Engineer: The target is SH3 domain-binding glutamic acid-rich-like protein 3, from Clupeocephala: MGIKLYYTTVTASRTVKSQQAEVMRILDSKSIKYELIDISVGGELRDEMRSKAGDPTAVPPQLFNEDQYCGNYEMFSEAVEADEVEQFLKLA

The starting antibody Fv, numbered sequentially along each chain, is: VH: QVQLVQSGAEVKKPGASVKVSCKAFGYTFLKYKIHWVRQAPGQGLEWVGWINAKSGKTNYAQKFQGRVTMTRDTSISTAYMELSRLRSDDTAVYYCARLEPLSYSLDIWGQGTMVTVSS VL: DIQMTQSPSSVSASVGDRVTIACRASESINYMLNWYQQRPGKAPQLLINAADDLESGVPSRFSGSGSGTDFTLTINSLQPEDFATYYCQQNRTSNFTFGGGTKLEIK

Backbone model:
């Protein structure tokens, strides 16, 4: 219950691989618990991610707190630079 | 042209300290972390820790906590690893390696520095 | 720390052979696995990142596969320069760990 990270284990994009790995490392370093949701398992999960994010072109990684959209990699990266990751994730 | 050049071999007695240098060429030193990895004779690779060249922040393997100090001098693009209270099982080749931030992999390695600890 | 176990510890093979080296993580590391080659007397060199992405300049006879806990390095049609020790390394966490290595010797 809490933070969800939509990601993919099957992708041709080295950028997507790098970005989602960075998110996992940062969340772990901050001791933030999260659930991994692998959209490569089925197209329904990709559609769910895009629908909940409100963006039909959204790509992993995408971050949610329960059903509430937090943002994509760019937004996460900006929160990291501002030292506002907990606020970004709606945990504070 | 991108390379890491390490200081020469050292012979030390138990209880002493050693400081190995690692000078970067051909790239922007501040943009990359430097990792240190050692290899005892006939053995595998063992991660020692890293230093962030820009901030000076470090992260050490628990095994070396309290005995290792990693530093850098940004004006000469050089990283250092100092290991104190040496014992015979610290005999190893010590490598520095650059962390490529996108792949998060050690893409450039120094030639290694042999440190021998013997009485 | 995540333990990395390589098998076999050594293998003898001939030029032209196909060799497969295994690496197992003690817990899931997704695809966050690197492979390094170390020729005798030399520093290690990065071969593969992210389980299957070949580094620039690495011959196509090298390939990586796997995800989760089980990973494989495959070398097709061995060449004389491929006789070396191979290490896997997880980068899932900031504390890197290496496998024990697999020595590939000429038969």
């Amino acid at each position: 219950m809490g933070i969800k990270l939509y990601y993919t284990t099957v992708t041709a994009s080295r950028t997507v691989k790098s970005q989602q790995a960075e998110v996992m490392r940062i969340l772990d370093s901050k001791s933030i618990k999260y659930e991994l949701i692998d959209i490569s398992v089925g197209g329904e999960l990709r559609d769910e991610m895009r629908s909940k994010a409100g963006d039909p072109t959204a790509v992993p990684p995408q971050l949610f707190n329960e059903d509430q959209y937090c943002g994509n990699y760019e937004m996460f990266s900006e929160a990291v630079e501002a030292d506002e990751v907990e606020q970004f994730l709606k945990l504070a | 042209q991108v390379q890491l050049v390490q200081s020469g071999a050292e012979v030390k007695k138990p209880g002493a300290s050693v400081k190995v240098s690692c000078k970067a060429f051909g790239y922007t030193f501040l943009k990359y972390k430097i990792h240190w990895v050692r290899q005892a004779p006939g053995q595998g690779l063992e991660w020692v820790g890293w230093i962030n060249a820009k901030s000076g922040k470090t992260n050490y393997a628990q095994k070396f906590q309290g005995r290792v100090t990693m530093t850098r001098d940004t004006s000469i693009s050089t990283a250092y690893m100092e290991l104190s209270r040496l014992r015979s099982d610290d005999t190893a080749v010590y490598y520095c390696a650059r962390l490529e931030p996108l792949s998060y992999s050690l893409d450039i390695w120094g030639q290694g520095t042999m440190v021998t600890v013997s009485s | 720390d995540i333990q990395m176990t390589q098998s076999p510890s050594s293998v003898s093979a001939s030029v032209g052979d196909r060799v497969t080296i295994a690496c197992r993580a003690s817990e899931s590391i997704n695809y966050m696995l690197n492979w390094y080659q170390q020729r005798p007397g030399k520093a290690p060199q990065l071969l593969i990142n992210a389980a299957d992405d070949l580094e620039s300049g690495v011959p196509s006879r090298f390939s990586g596969s796997g995800s989760g806990t089980d990973f494989t390095l495959t070398i097709n049609s061995l060449q004389p320069e491929d006789f070396a020790t191979y290490y896997c390394q997880q980068n899932r966490t900031s504390n890197f760990t290496f496998g024990g290595g697999t020595k590939l010797e000429i038969k």

Analyst: Every structure and effect on binding here is computed, not measured.

Engineer: What happens in the first round, with heavy Leu102Thr and light Asp52Asn?

Analyst: Predicted binding is greatly improved, and both substitutions carry forward. In CDR-H3, heavy Leu102 has a backbone hydrogen bond to target Ser18, which threonine only grazes. In CDR-L2, light Asn52 replaces a salt bridge to target Lys17 with a hydrogen bond, while light Asn30 and Tyr31 in CDR-L1 switch hydrogen-bond partners. These contacts do not readily explain the gain.

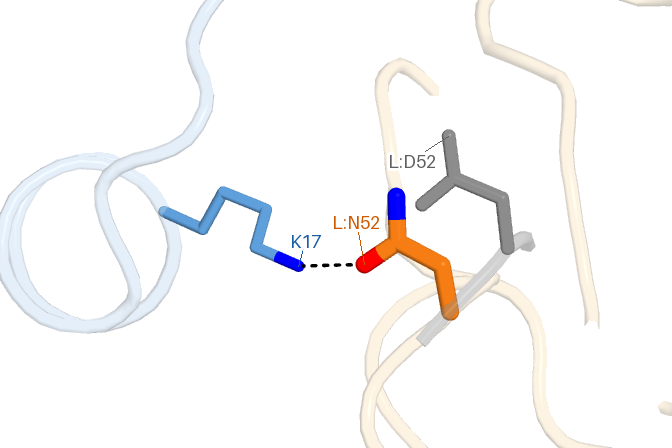
Light Asp52Asn, with the old side chain gray, the new one orange and target Lys17 blue. The close-ups each come from a single predicted structure, whose polar contacts are dashed; some don't hold up in repeat predictions, and the text doesn't count them.

Engineer: What about light Asn52Asp with light Asn91Asp?

Analyst: Computed binding goes down sharply from the best design so far. Light Asn52 hydrogen-bonds to target Lys17, and light Asn91, in CDR-L3, to target Arg25. Aspartates might seem suited to these positive partners, but the variant has no reliably modelled complex to show why it suffers.

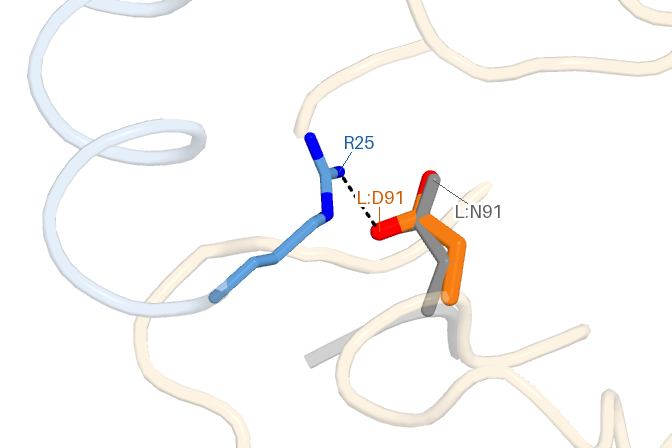
Light Asn91Asp beside target Arg25.

Engineer: And light Asn91Ser alone?

Analyst: It is predicted to improve binding and joins the best design so far. Serine keeps both the backbone and side-chain hydrogen bonds to target Arg25. The smaller polar residue may fit more easily, though the contacts show no difference.

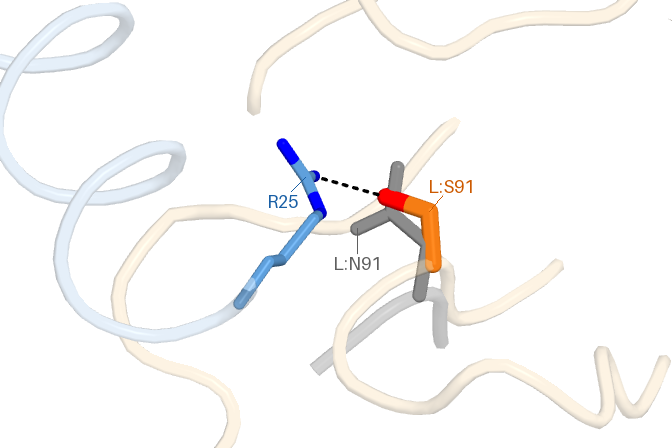
Light Asn91Ser beside target Arg25.

Engineer: How do heavy Tyr104Trp and light Arg92Asn fare?

Analyst: Predicted binding is much reduced, so neither stays. Heavy Tyr104 rests against target Arg25, while light Arg92 forms a salt bridge with target Asp28 and a hydrogen bond with target Tyr34. The variant's placement is uncertain, but asparagine lacks arginine's charge and reach, and tryptophan may fit poorly.

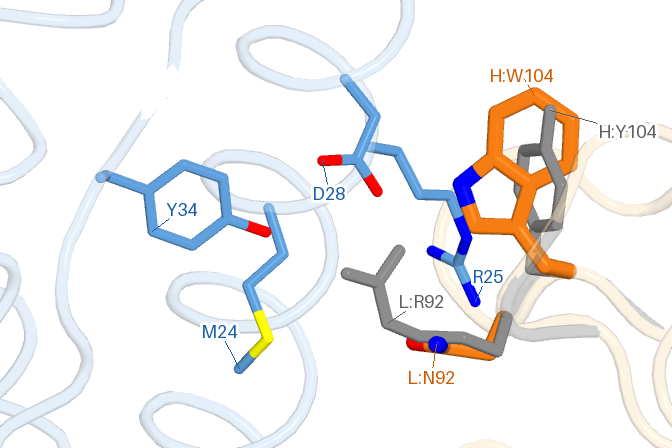
Light Arg92Asn and heavy Tyr104Trp, overlaid on the earlier pose, with target Arg25, Asp28 and Tyr34.

Engineer: What does light Tyr31His do?

Analyst: It is predicted to impair binding severely. The tyrosine hydrogen-bonds to the backbones of target Thr9 and Thr11 and lies against both, as well as target Lys17. Histidine may be too short to span that surface, though its contacts cannot be assigned reliably.

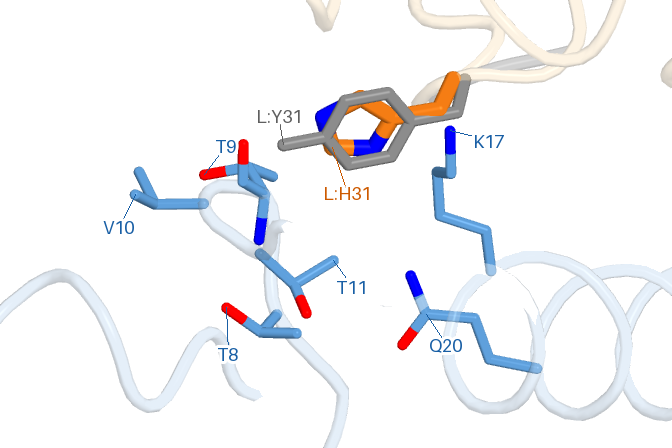
Light Tyr31His, overlaid on the earlier pose, with target Thr9, Thr11 and Lys17.

Engineer: And light Ser91Arg?

Analyst: Computed binding goes down steeply, and serine stays. No dependable arrangement emerges for this variant. A small hydrogen-bonding partner of target Arg25 becomes long and positive, so crowding and repulsion are plausible causes.

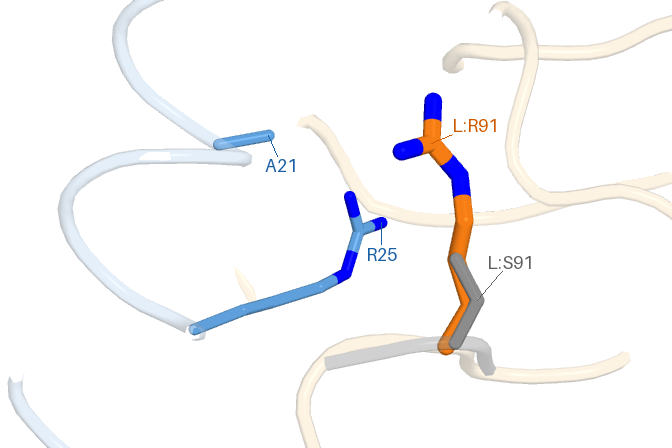
Light Ser91Arg, overlaid on the earlier pose, with target Ala21 and Arg25.

Engineer: What comes of heavy Thr102Tyr with light Asn30Val?

Analyst: Computed binding goes up, making this the best design so far. Heavy Tyr102 keeps the backbone hydrogen bond that threonine by now makes to target Ser18, lies against that residue, and adds hydrogen bonds to the backbone and side chain of target Thr15. Light Val30 gives up hydrogen bonds to target Thr8 and Gln20 but stays against target Tyr7 and Met24, a patch suited to nonpolar side chains. Light Tyr31 shifts its hydrogen bonds back to target Lys17 and Gln20, and the backbone of light Leu54 gains one to target Arg14. Either substitution, or both, could account for the gain.

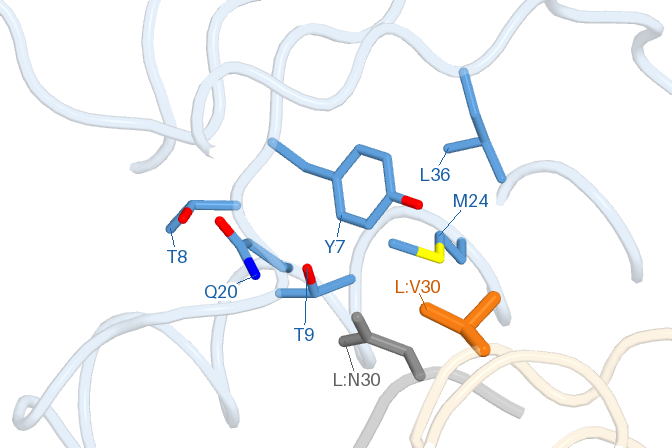
Light Asn30Val with target Tyr7, Thr8, Gln20 and Met24.

Engineer: How about light Tyr31Gln and light Met32Ala?

Analyst: Predicted binding is greatly reduced. Light Tyr31 engages target Lys17 and Gln20, and light Met32 covers target Ala21, Met24 and Arg25. Shrinking both probably strips much of the contact with this helical surface, although the resulting complex is too uncertain to inspect.

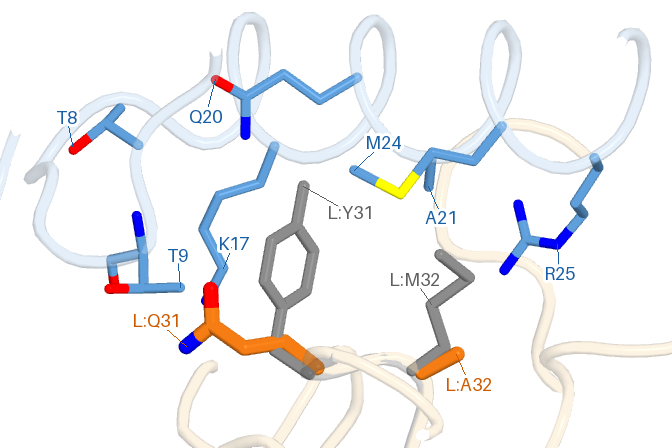
Light Tyr31Gln and Met32Ala, overlaid on the earlier pose, with target Lys17, Gln20, Ala21 and Met24.

Engineer: And heavy Tyr104Val with light Arg92Leu?

Analyst: The pair is predicted to impair binding heavily, with no trustworthy placement on the target. Leucine cannot reproduce arginine's polar bonds to target Asp28 and Tyr34, and valine offers target Arg25 less surface than a ring. Either loss could be responsible.

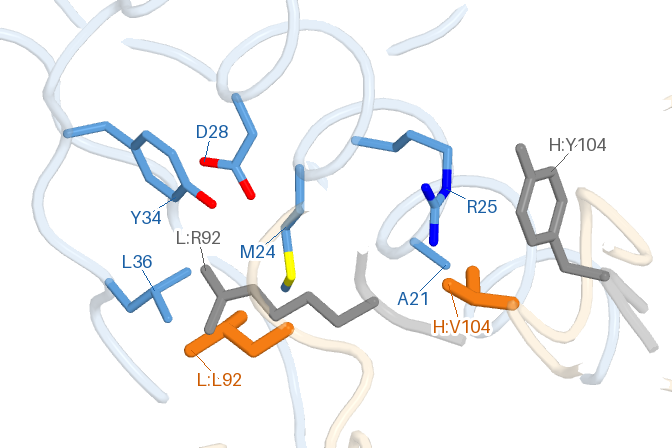
Light Arg92Leu and heavy Tyr104Val with target Arg25, Asp28 and Tyr34.

Engineer: What does a round with light Val30Pro and light Ser91Ala give?

Analyst: Computed binding goes far down. Proline still touches target Tyr7 and Met24, but alanine keeps only the backbone hydrogen bond to target Arg25. Light Met32 also loses that arginine, while light Tyr31 gains contact with target Tyr7. The missing serine hydroxyl may matter, as may proline's constraint on the loop.

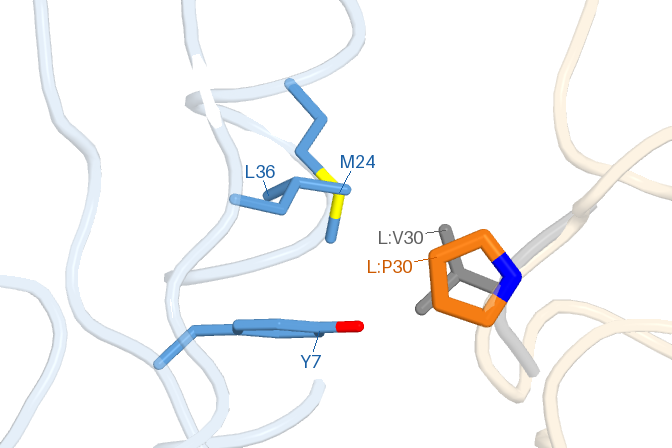
Light Val30Pro with target Tyr7, Met24 and Leu36.

Engineer: What about heavy Tyr102Thr and light Tyr31Phe?

Analyst: Predicted binding is sharply reduced, so both tyrosines stay. Threonine retains only the backbone bond to target Ser18, losing target Thr15. Phenylalanine sits against target Lys17 and Ala21 but lacks the hydroxyl to bond with the Lys17 backbone and target Gln20. Lost hydrogen bonds at either site are a likely cost.

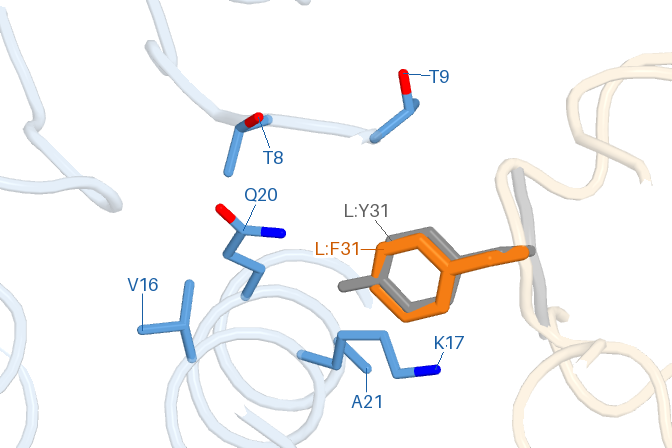
Light Tyr31Phe with target Lys17, Gln20 and Ala21.

Engineer: How does light Ser91Arg behave in the best design so far?

Analyst: Again, it is predicted to impair binding greatly. Here the new arginine is modelled close to target Arg25, replacing serine's hydrogen bonds with a meeting of positive charges, and light Met32 loses its contact there. That supports repulsion as a cause.

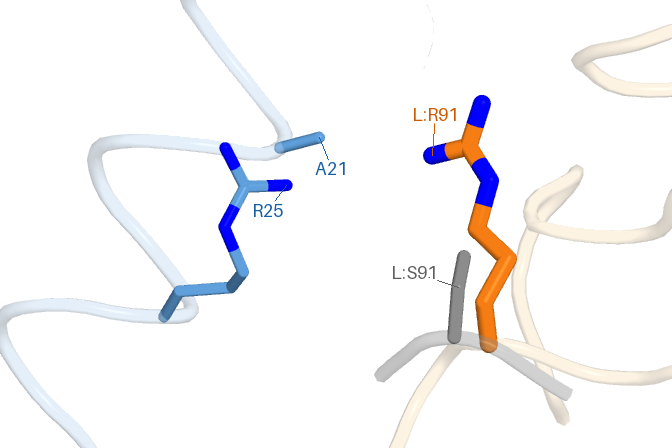
Light Ser91Arg with target Ala21 and Arg25.

Engineer: And heavy Tyr102His with light Arg92Lys?

Analyst: Predicted binding is essentially unchanged, and the pair is not carried forward. Histidine keeps the contacts with target Ser18, and lysine keeps the salt bridge to target Asp28. The hydrogen bonds to target Thr15 and Tyr34 disappear, suggesting they are dispensable when a ring and a positive charge remain.

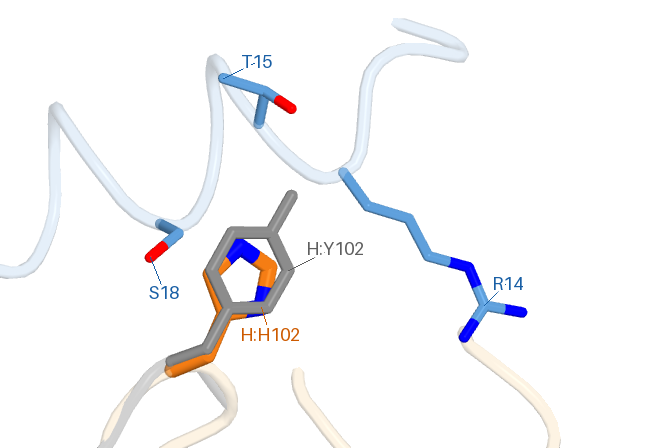
Heavy Tyr102His with target Arg14, Thr15 and Ser18.

Engineer: What does light Tyr31Gln do by itself?

Analyst: Computed binding goes down markedly. Glutamine still touches target Lys17 but makes neither of tyrosine's hydrogen bonds, to the Lys17 backbone and target Gln20. Light Ala50 settles against Lys17, while light Met32 loses target Arg25. Polarity alone seems insufficient without tyrosine's rigid reach.

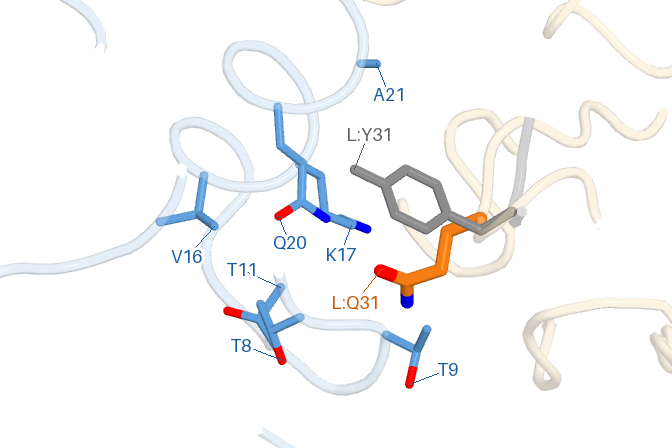
Light Tyr31Gln with target Lys17, Gln20 and Ala21.

Engineer: How do heavy Tyr102His and heavy Tyr104Asp fare?

Analyst: Predicted binding is much reduced. Histidine hydrogen-bonds to target Ser18 but loses target Thr15. Aspartate gains a salt bridge to target Arg25, yet that arginine loses its contact with light Met32 and its bond to the light Ser91 backbone. The salt bridge from light Asp53 to target Arg14 also goes. Since histidine is tolerated alongside light Arg92Lys, aspartate is the likelier cause, though it is not isolated.

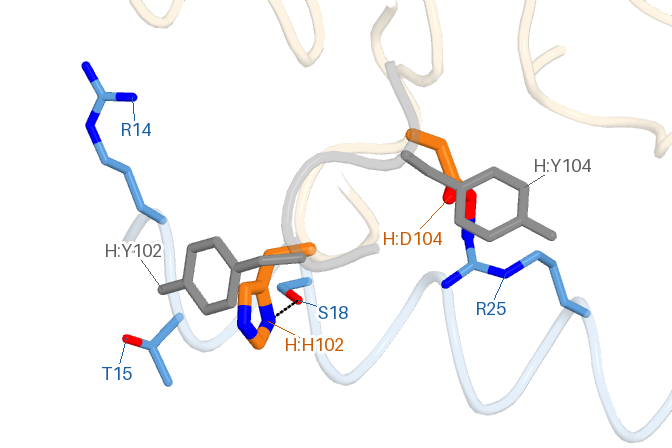
Heavy Tyr102His and Tyr104Asp with target Arg14, Thr15, Ser18 and Arg25.

Engineer: What about heavy Tyr102Thr with light Met32Trp?

Analyst: Together they are predicted to impair binding severely, and the way the variant sits is unresolved. Threonine removes the ring beside target Thr15 and Ser18. Tryptophan may be too bulky where flexible methionine fits against target Ala21, Met24 and Arg25.

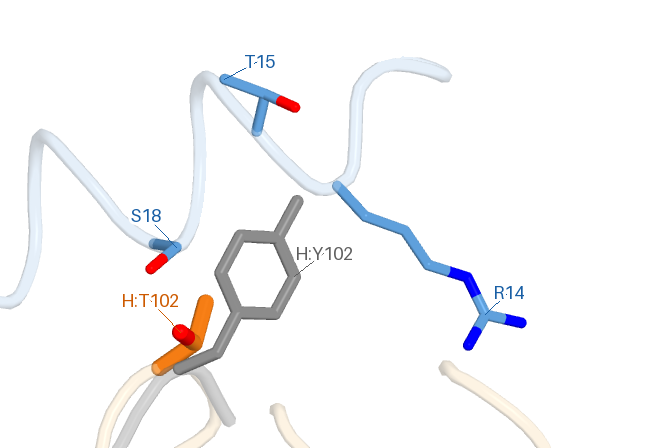
Heavy Tyr102Thr, overlaid on the earlier pose, with target Arg14, Thr15 and Ser18.

Engineer: And light Val30Leu with light Tyr31Val?

Analyst: Computed binding goes down a long way, leaving no reliable view of the new contacts. Valine cannot supply tyrosine's hydrogen bonds to target Lys17 and Gln20, which could explain the drop. Whether leucine suits target Tyr7 and Met24 remains open.

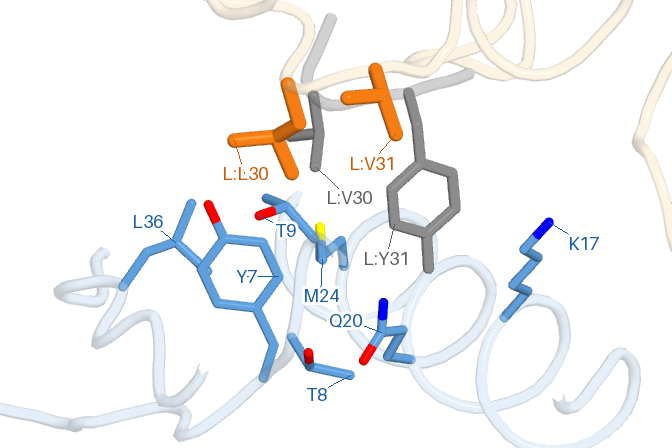
Light Val30Leu and Tyr31Val with target Tyr7, Lys17, Gln20 and Met24.

Engineer: What happens with light Asp53Ser and light Ser91Ile?

Analyst: Predicted binding is greatly reduced. Light Asp53 forms salt bridges with target Arg14 and Lys17, whereas serine only hydrogen-bonds to Lys17. Isoleucine loses the side-chain hydrogen bond to target Arg25, and light Met32 loses its contact there too. Both substitutions remove interactions with positive residues, so either may contribute.

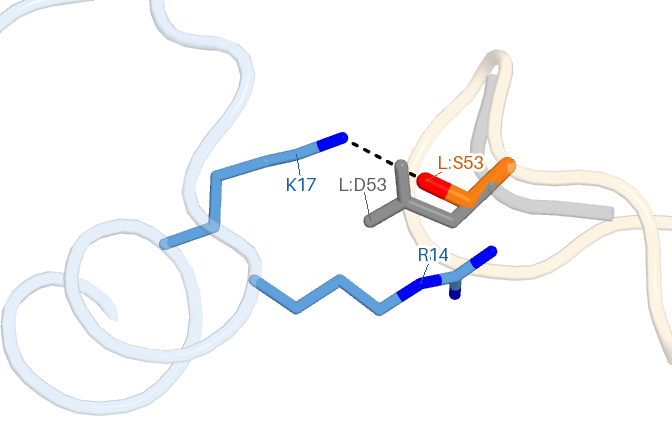
Light Asp53Ser with target Arg14 and Lys17.

Engineer: Which design is best overall?

Analyst: The one from round seven, whose predicted binding is greatly improved over the start and whose interface is modelled with confidence. It carries heavy Leu102Tyr and light Asn30Val, Asp52Asn and Asn91Ser: VH: QVQLVQSGAEVKKPGASVKVSCKAFGYTFLKYKIHWVRQAPGQGLEWVGWINAKSGKTNYAQKFQGRVTMTRDTSISTAYMELSRLRSDDTAVYYCARLEPYSYSLDIWGQGTMVTVSS VL: DIQMTQSPSSVSASVGDRVTIACRASESIVYMLNWYQQRPGKAPQLLINAANDLESGVPSRFSGSGSGTDFTLTINSLQPEDFATYYCQQSRTSNFTFGGGTKLEIK

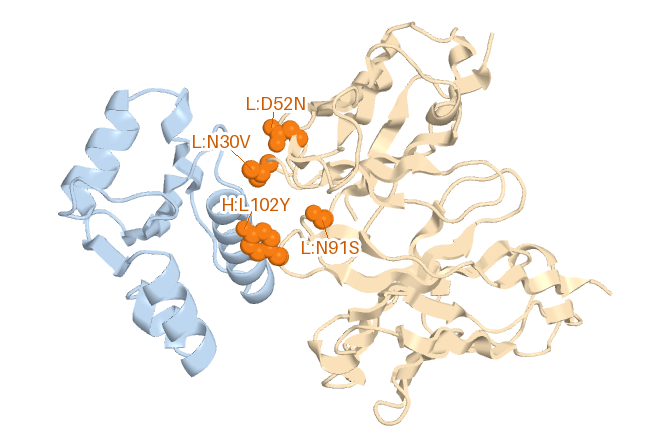
The whole final complex, with the target pale blue, the binder pale orange and side chains that differ from the start as orange spheres.

Engineer: What does this target want from a binder?

Analyst: The predictions favor covering the target's helical surface from Arg14 to Asp28. The clearest preferences, backed by single substitutions, are tyrosine at light 31, reaching target Lys17 and Gln20, and small, polar serine at light 91, beside target Arg25.

Paired substitutions suggest the rest. Heavy 102 favors a ring against target Ser18, and heavy 104 a tyrosine against target Arg25. Nonpolar light Val30 and Met32 suit the patch around target Met24. Neutral light Asn52 and acidic light Asp53 face target Lys17, with Asp53 also reaching target Arg14, and light 92 favors arginine or lysine opposite target Asp28.

The predictions disfavor a positive charge at light 91, shortening light Tyr31 or removing its hydroxyl. Less certainly, they disfavor large size changes at light 32 and losing the charge at light 53 or 92. An extra salt bridge is no guarantee of better computed binding, especially when neighboring contacts are lost with it.